# Fitting a nanobody to a DUF4258 domain-containing protein

The surface this nanobody covers on its target, a DUF4258 domain-containing protein, consists mostly of strands, with neighbouring loops and a short stretch of helix. It mixes charged side chains with nonpolar ones.

Target sequence: MKNFRKAKEFFWTNHAQRKMRFYRLSESRVKRVLHTPKRVEQGIAPDTAAMMQRAGTLKHPYEIWVMVQDTDKHRKIISAWRYPGTTKPGEPLPEEILREVELSIKQ

Starting nanobody: QLQLVESGGGLVQAGGSLRLSCTASGSTNAMGWFRQGPGKEREFVAVINLKRDFTYYVDSVKGRFTISRDNAKNTLYLQMNSLKSEDTAVYYCAAQTRGSTDWEYWGKGTRVTVSS

A model of the two together, with the target as the first chain:
């Protein structure tokens, strides 16, 4: 058995779980975004990132986003959402998403 | 058309260090490193976003790898310290430009082998 080091465990915040239920995003789908993101943007705080993959069809594209914060012990999933259409690199994240996440991480 | 040329791969003993380089032929919004280990899917390693002065790393390399850029040389670096056998992979440089929404430009890759 080759156990070179322990991988960090995922921690799914209550806010992220609610958003995942709302947007019908499985844990597996979220993990896939984090594994091979098409784009990585700065999150709302230090040590946070927003990662994205494309989804949908060529005719009706959308994006799946996951906001993550790494701690010493966990990869914390702070939020996840579906964005209708496409965004450009460097565009600000939606204000409503930022506000919701900010309130959730204070807990 | 943007071109990316990687170098710096090689064979190194566990615990050792390597520095990868990637020279870009034009301006970029973001550059990053991905890697593909034997029999695995390509995975994200690190990103630097030049417009926002932002870096981010996959958990497994945090504290060991440092991404940086020399603007004068238009060159992206990945300093890899405390290398482990699981770091064995082909490392790819990738870039996004202002007109691109994806990692549109990729280098051919540079192989890193970490021996035990």
């Amino acid at each position: 058995m080759k156990n070179f080091r322990k991988a960090k465990e995922f921690f799914w915040t209550n806010h992220a779980q609610r958003k995942m239920r709302f947007y019908r995003l499985s844990e597996s789908r979220v993990k896939r975004v984090l594994h091979t993101p098409k784009r990585v943007e700065q999150g709302i705080a230090p040590d946070t990132a927003a990662m994205m993959q494309r989804a949908g069809t060529l005719k009706h594209p959308y994006e799946i986003w996951v906001m993550v914060q790494d701690t010493d012990k966990h990869r914390k999933i702070i939020s996840a959402w579906r964005y209708p259409g496409t965004t450009k690199p460097g565009e600000p994240l939606p204000e409503e998403i930022l506000r919701e996440v900010e309130l959730s991480i204070k807990q | 058309q943007l071109q990316l040329v990687e170098s710096g791969g090689g064979l190194v003993q566990a615990g050792g260090s390597l520095r990868l380089s990637c020279t870009a032929s034009g301006s970029t919004n973001a550059m990053g490193w991905f890697r593909q280990g034997p029999g695995k899917e390509r995975e994200f390693v690190a990103v630097i976003n030049l417009k926002r002065d932002f870096t981010y790393y996959v958990d497994s390399v945090k504290g060991r790898f440092t991404i940086s850029r020399d603007n004068a040389k238009n060159t992206l670096y990945l300093q890899m310290n405390s290398l482990k056998s699981e770091d064995t992979a082909v490392y790819y440089c990738a870039a996004q430009t202002r007109g691109s929404t994806d990692w549109e430009y990729w280098g051919k890759g540079t192989r890193v082998t970490v021996s035990s």

Every structure and every effect on binding described here comes from computer prediction rather than measurement. Residues are numbered sequentially along each chain, not by an antibody scheme. Mutations are always in the binder, and each variant is built on and compared with the best design so far.

## T101A and W103V

Q: The starting design has no reliable placement on the target, so its contacts are unknown. If T101A and W103V shrink two side chains in CDR3, the third binding loop, would you expect a stronger or weaker binder?

A: Weaker, by prediction. The placement remains uncertain, so contacts cannot explain why.

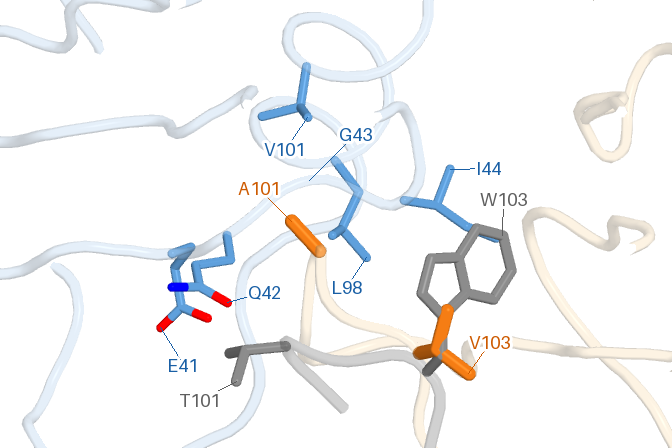
T101A and W103V near target Glu41, Gln42 and Ile44, with the old binder laid onto the new pose, old side chains in gray, new ones in orange and target residues in blue. In every panel, a dashed line is a polar contact in that particular model; the discussion ignores those that don't recur across predictions.

## R52H and Q96V

Q: Binder Arg52 lies in the second binding loop, CDR2, and Gln96 lies early in CDR3, neither with known partners. True or false: the R52H and Q96V variant is predicted to outperform the starting design.

A: False, it is predicted to underperform. Shortening these polar side chains yields no dependable binding mode, and both mutations are dropped.

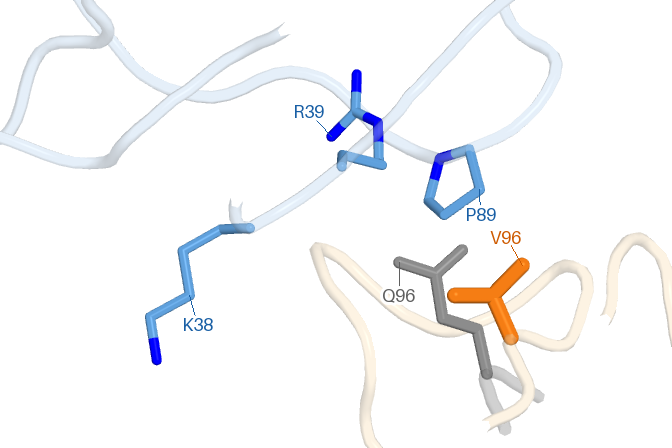
Q96V with target Lys38, Arg39 and Pro89.

## Y56S and W103E

Q: Y56S puts a small polar residue at the end of CDR2, and W103E puts an acid in CDR3. Neither original ring has established contacts. What is the effect on affinity?

A: Predicted affinity decreases. With no trustworthy complex to inspect, the cause stays open.

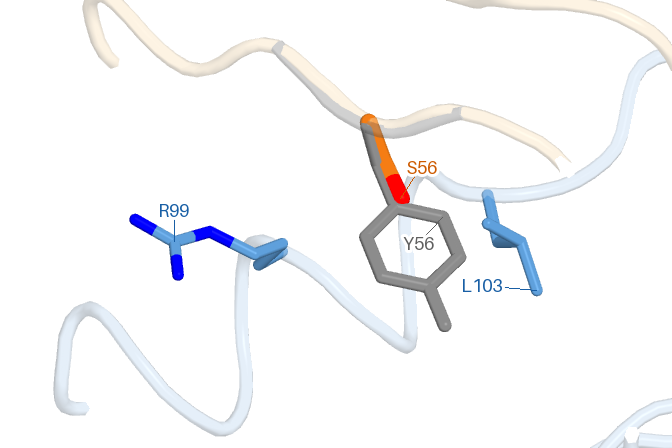
Y56S with target Arg99 and Leu103, the old binder laid onto the new pose.

## Q96W and D102W

Q: Q96W and D102W replace two polar CDR3 residues, whose partners are unknown, with large aromatic ones. How would you characterise their impact on the bound state?

A: The modelled bound state is destabilised. The extra nonpolar surface does not settle the nanobody anywhere, and the starting design stays.

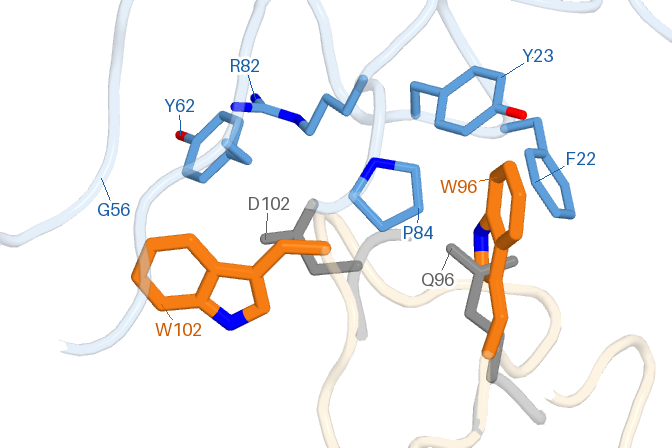
D102W and Q96W with target Phe22, Tyr23 and Tyr62, the old binder laid onto the new pose.

## G99R and W103F

Q: In CDR3, still without defined contacts, G99R exchanges a flexible glycine for a long, positive side chain, and W103F installs a smaller aromatic ring. Do they give better affinity than the starting design has?

A: Yes, far better predicted affinity, and both are carried forward. The nanobody now takes a credible position, with its Phe103 backbone hydrogen bonded to the backbone of target Lys38. Binder Arg99 has no consistent partner. The pair may help the loop adopt a shape that fits the target strand, but neither mutation can be credited alone.

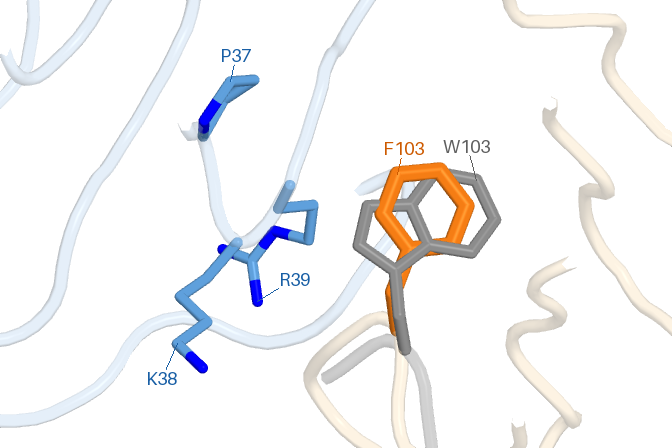
W103F with target Pro37, Lys38 and Arg39.

## F54V and D102L

Q: Binder Phe54, in CDR2, rests against target Val40, Glu41 and Gln42. Binder Asp102 lies against target Lys38 and forms salt bridges with Arg39 and Arg54. With F54V and D102L, would you call the result a stronger or weaker binder?

A: Far weaker, by prediction, and its placement becomes uncertain. Valine offers less packing surface and leucine cannot pair with arginine's charge, so either loss could be responsible.

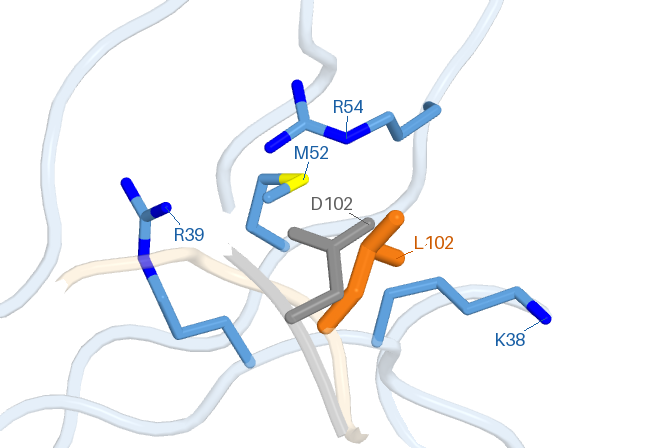
D102L with target Lys38, Arg39 and Arg54, the variant laid onto the earlier design's pose.

## F54S and T101Y

Q: Binder Thr101 makes a backbone hydrogen bond with target Arg39, also bonds to Arg54 and leans on Pro89. T101Y enlarges it, while F54S removes the ring covering target Val40 to Gln42. True or false: this variant would outperform the best design so far.

A: False, it is predicted to underperform badly, with no reliable binding mode. Serine probably leaves the strand uncovered, and tyrosine may crowd CDR3.

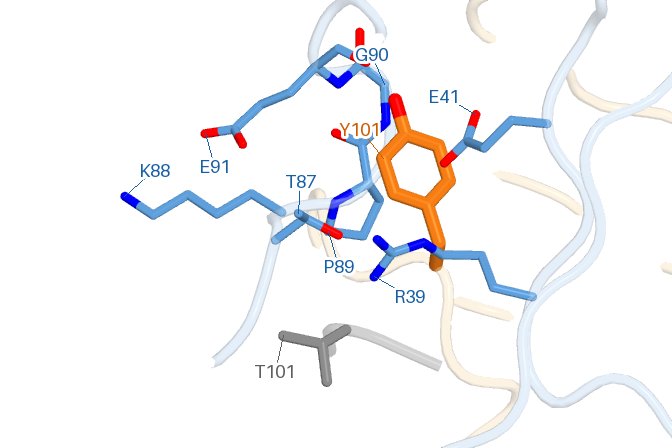
T101Y with target Arg39, Glu41 and Pro89, the variant laid onto the earlier design's pose.

## Q96Y and D102R

Q: Q96Y adds a ring where binder Gln96 only grazes target Arg39 and Pro89. D102R reverses the charge paired with target Arg39 and Arg54. How does affinity respond?

A: Predicted affinity decreases sharply, and the complex loses its definition. Repulsion between arginines is a plausible cause, though the tyrosine's bulk may contribute.

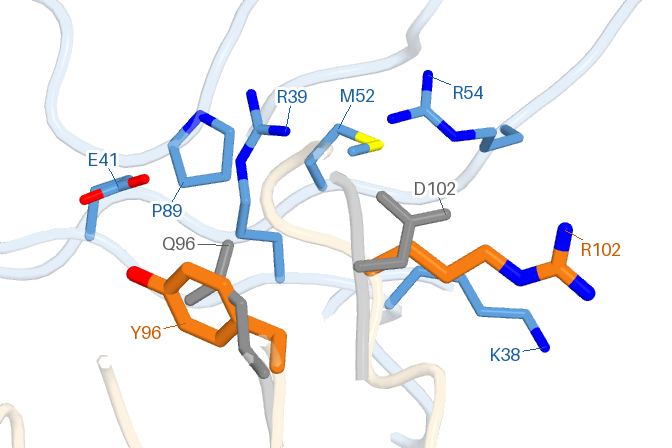
D102R and Q96Y with target Arg39, Arg54 and Pro89, the variant laid onto the earlier design's pose.

## F54L and T101Q

Q: F54L keeps a nonpolar side chain where the ring meets target Val40 to Gln42. T101Q lengthens the polar residue contacting target Arg39, Arg54 and Pro89. What happens to the bound state?

A: It is predicted to be greatly destabilised, leaving no dependable contacts. Shape may matter as well as polarity at one or both positions.

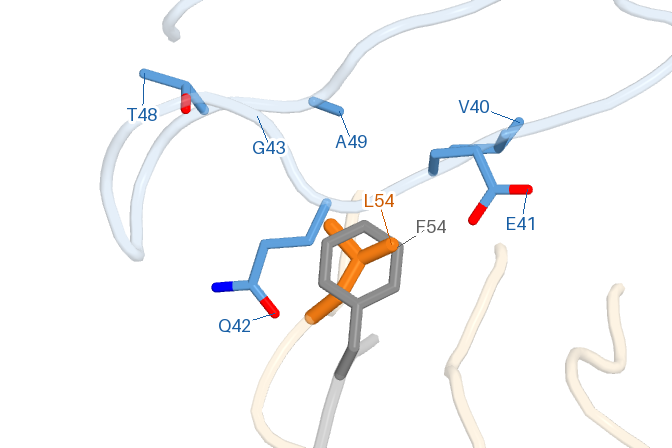
F54L with target Val40, Glu41 and Gln42.

## Y56H and F103Y

Q: Binder Tyr56 nestles against target Ala49, Met51 and Asp70 and hydrogen bonds to Asp70 and Arg75. Binder Phe103 pairs backbones with target Lys38. Do Y56H and F103Y, which keep both positions aromatic, improve affinity?

A: No, computed affinity is far poorer, and the nanobody has no convincing position. Histidine may be too short to reproduce tyrosine's bonds, or the added hydroxyl at 103 may disturb CDR3.

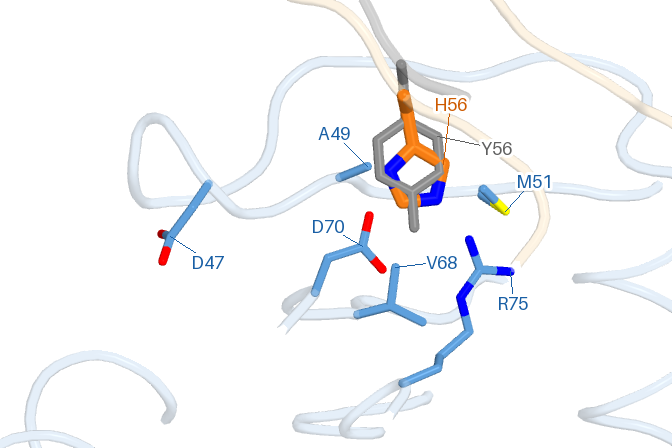
Y56H with target Ala49, Met51, Asp70 and Arg75.

## F54L and T101S

Q: F54L again replaces the ring on target Val40 to Gln42, while T101S removes just a methyl group from the residue beside target Arg39, Arg54 and Pro89. Would you expect a stronger or weaker binder?

A: Much weaker in the prediction, with no settled placement. Since serine retains a hydroxyl, suspicion falls on the missing ring, although F54L is not tested alone.

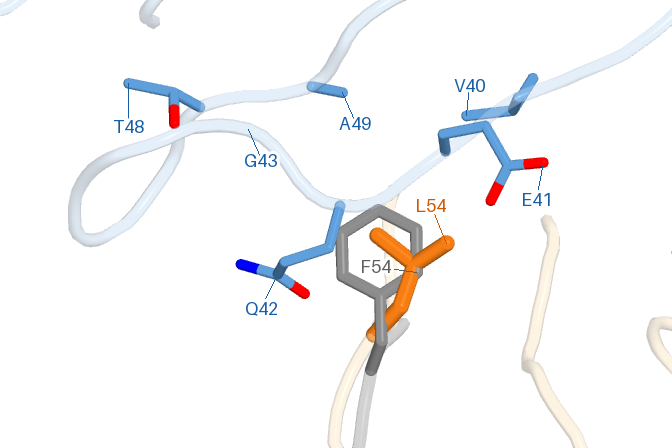
F54L with target Val40, Gln42 and Ala49.

## D53K and F54L

Q: D53K reverses the charge of a CDR2 residue with no regular target partner, and F54L alters its neighbour on target Val40 to Gln42. True or false: this variant would beat the best design so far.

A: False, it is predicted to fall far short, and its placement is unreliable. F54L fares poorly with different companions, which suggests that branched leucine cannot stand in for a flat ring against this strand.

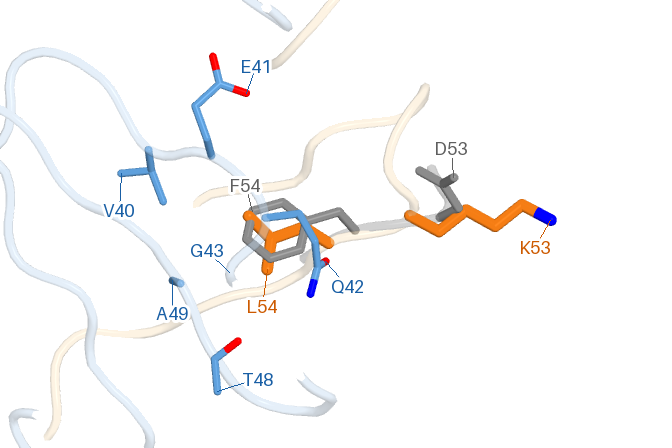
F54L and D53K with target Val40, Glu41 and Gln42.

## T97S and T101G

Q: T97S trims a CDR3 residue that has no lasting target contact. T101G removes the side chain of the residue that bonds to target Arg39 and Arg54 and leans on Pro89. What is the effect on affinity?

A: Predicted affinity increases, and both mutations are kept. Binder Ser97 brushes target Pro89, and Gly101 lightly touches target Lys38, Arg39 and Pro89. Meanwhile, binder Ser100 gains backbone hydrogen bonds to target Arg39 and Arg54. The smaller residues may let the loop turn its backbone toward these arginines, though their separate contributions are unknown.

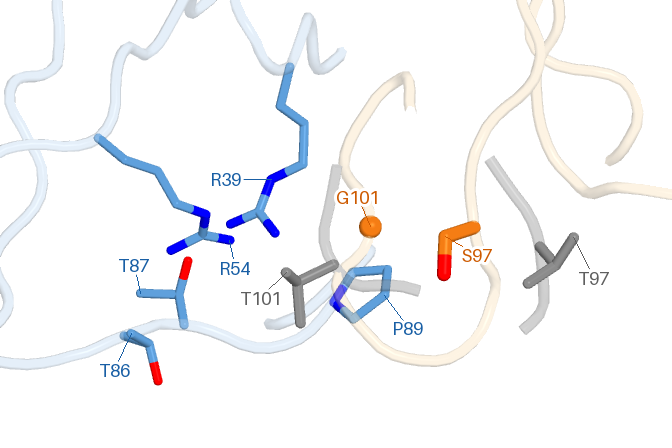
T101G and T97S with target Arg39, Arg54 and Pro89.

## D102S and F103Y

Q: Binder Asp102 now lies against target Lys38 and Arg54, forming a salt bridge with the latter, and Phe103 still pairs backbones with target Lys38. How would you characterise the impact of D102S and F103Y on the bound state?

A: The modelled bound state is strongly destabilised. Ser102 still meets target Lys38 and Tyr103 keeps the backbone bond, but target Arg54 loses both its salt bridge and its bond to binder Ser100. Removing the negative charge is a likely cause, though F103Y may share the blame.

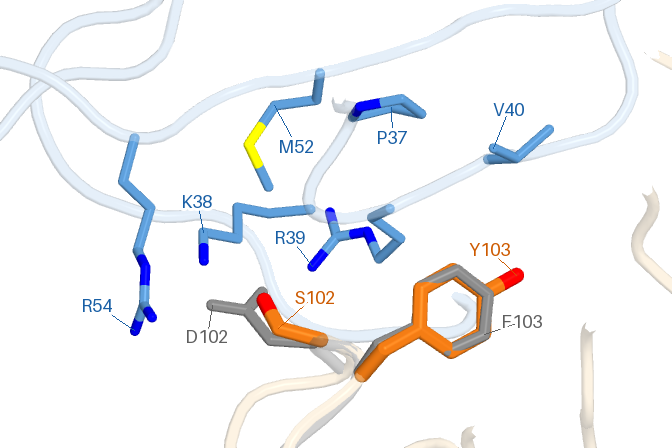
D102S and F103Y with target Lys38, Arg39 and Arg54.

## F54V and F103Y

Q: F54V replaces a ring that now touches target Ala49 as well as Val40 to Gln42. F103Y adds a hydroxyl to the residue bonded to target Lys38. Does this give better affinity?

A: No, expected affinity is far poorer, and no reliable arrangement emerges. Lost packing at 54 would fit the earlier results, but every variant containing F103Y also fares badly.

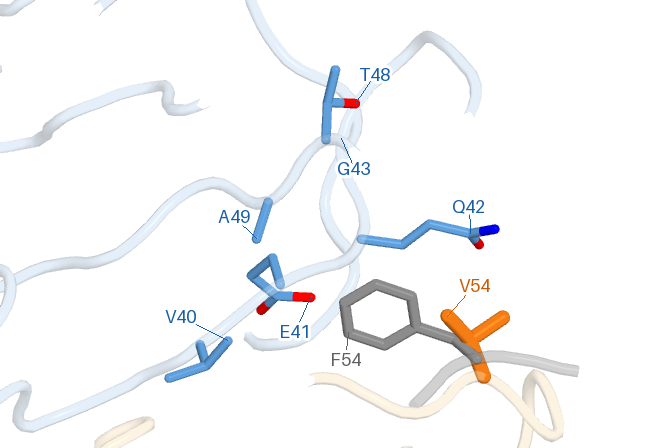
F54V with target Val40, Gln42 and Ala49, the variant laid onto the earlier design's pose.

## Y56I and S97T

Q: Y56I puts a purely nonpolar residue where tyrosine covers target Ala49 and Met51 and bonds to Asp70 and Arg75. S97T restores threonine where serine brushes target Pro89. Is the result a stronger or weaker binder?

A: Far weaker, by prediction. Ile56 keeps the nonpolar contacts but loses the hydrogen bonds, and Thr97 has no steady partner. Target Arg54 loses its bond to binder Ser100 and its packing with binder Asp102.

Binder Tyr57 gains a backbone bond to target Arg75, and Asp102 regains its salt bridge to target Arg39, but these apparently do not compensate. The missing hydroxyl, a shifted CDR3 or both could explain the drop.

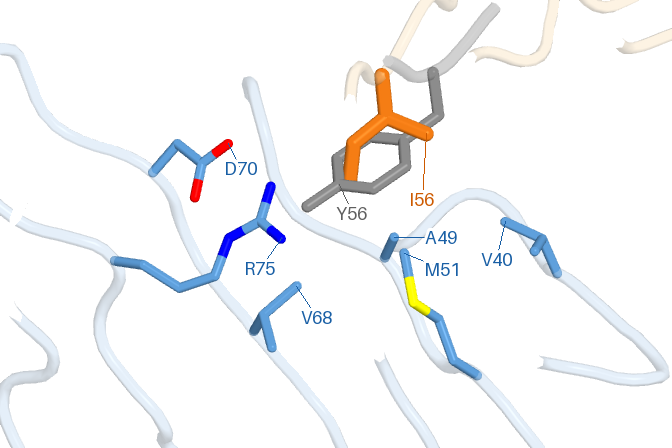
Y56I with target Ala49, Met51, Asp70 and Arg75.

## S100F and G101F

Q: Binder Ser100 makes backbone bonds with target Arg39 and Arg54, while Gly101 skims target Lys38, Arg39 and Pro89. True or false: the S100F and G101F variant would outperform the best design so far.

A: False, it is predicted to underperform by a wide margin, with no clear binding mode. Adjacent bulky rings may keep the loop's backbone from reaching the arginines.

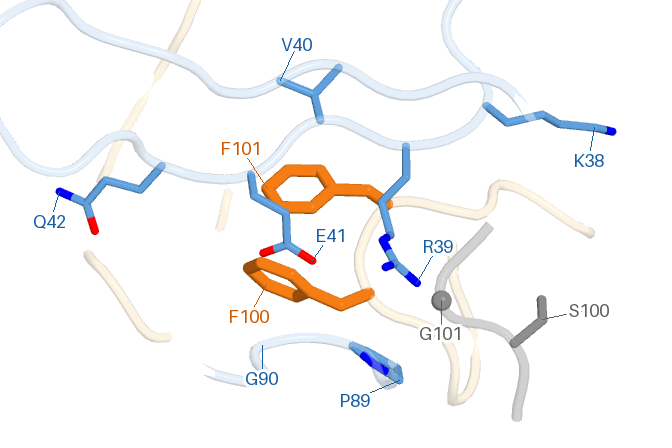
G101F and S100F with target Lys38, Arg39 and Pro89, the variant laid onto the earlier design's pose.

## What this target wants from a binder

The best design overall carries T97S, G99R, T101G and W103F. It is predicted to bind far better than the starting nanobody, although confidence in its interface is only moderate.

Final nanobody: QLQLVESGGGLVQAGGSLRLSCTASGSTNAMGWFRQGPGKEREFVAVINLKRDFTYYVDSVKGRFTISRDNAKNTLYLQMNSLKSEDTAVYYCAAQSRRSGDFEYWGKGTRVTVSS

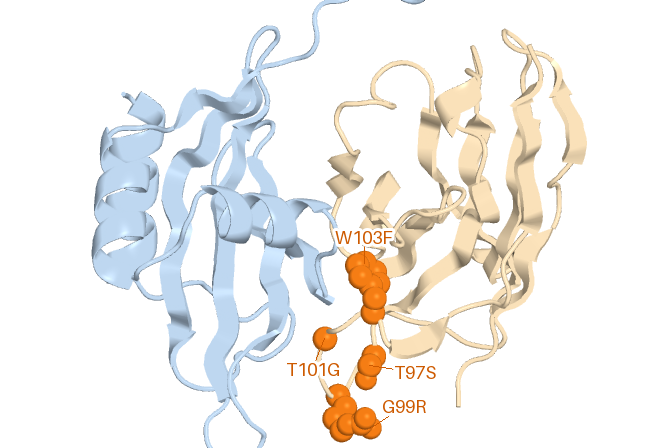
The whole final complex, with the target pale blue, the binder pale orange and side chains that differ from the start as orange spheres.

Part of the modelled interface comes from framework residues that no variant tests. Binder Phe44 pairs backbones with target His35 and sits against Pro37, Val40 and Met51. Binder Glu43, Val47 and Asp59 touch target His35, Val40 and Lys8, respectively. Binder Lys62 forms a salt bridge with target Asp70 but lies close to the like charge of target Lys8.

Around CDR2, the predictions favor a flat phenylalanine ring at binder position 54, over target Val40 to Gln42 and Ala49. At 56 they favor tyrosine, which covers target Ala49 and Met51 while hydrogen bonding to Asp70 and Arg75.

In CDR3, they favor an acid at 102 to meet target Arg54, and small residues at 97, 100 and 101, which appear to let the backbone reach target Arg39 and Arg54. They also favor Phe103, introduced together with Arg99, with its backbone bonded to target Lys38.

Because the mutations come in pairs, each single-position preference is an inference. With that caution, the predictions argue against replacing Phe54 or Tyr56, removing or reversing the charge at 102, putting tyrosine at 103, or adding bulk at 96, 100 and 101.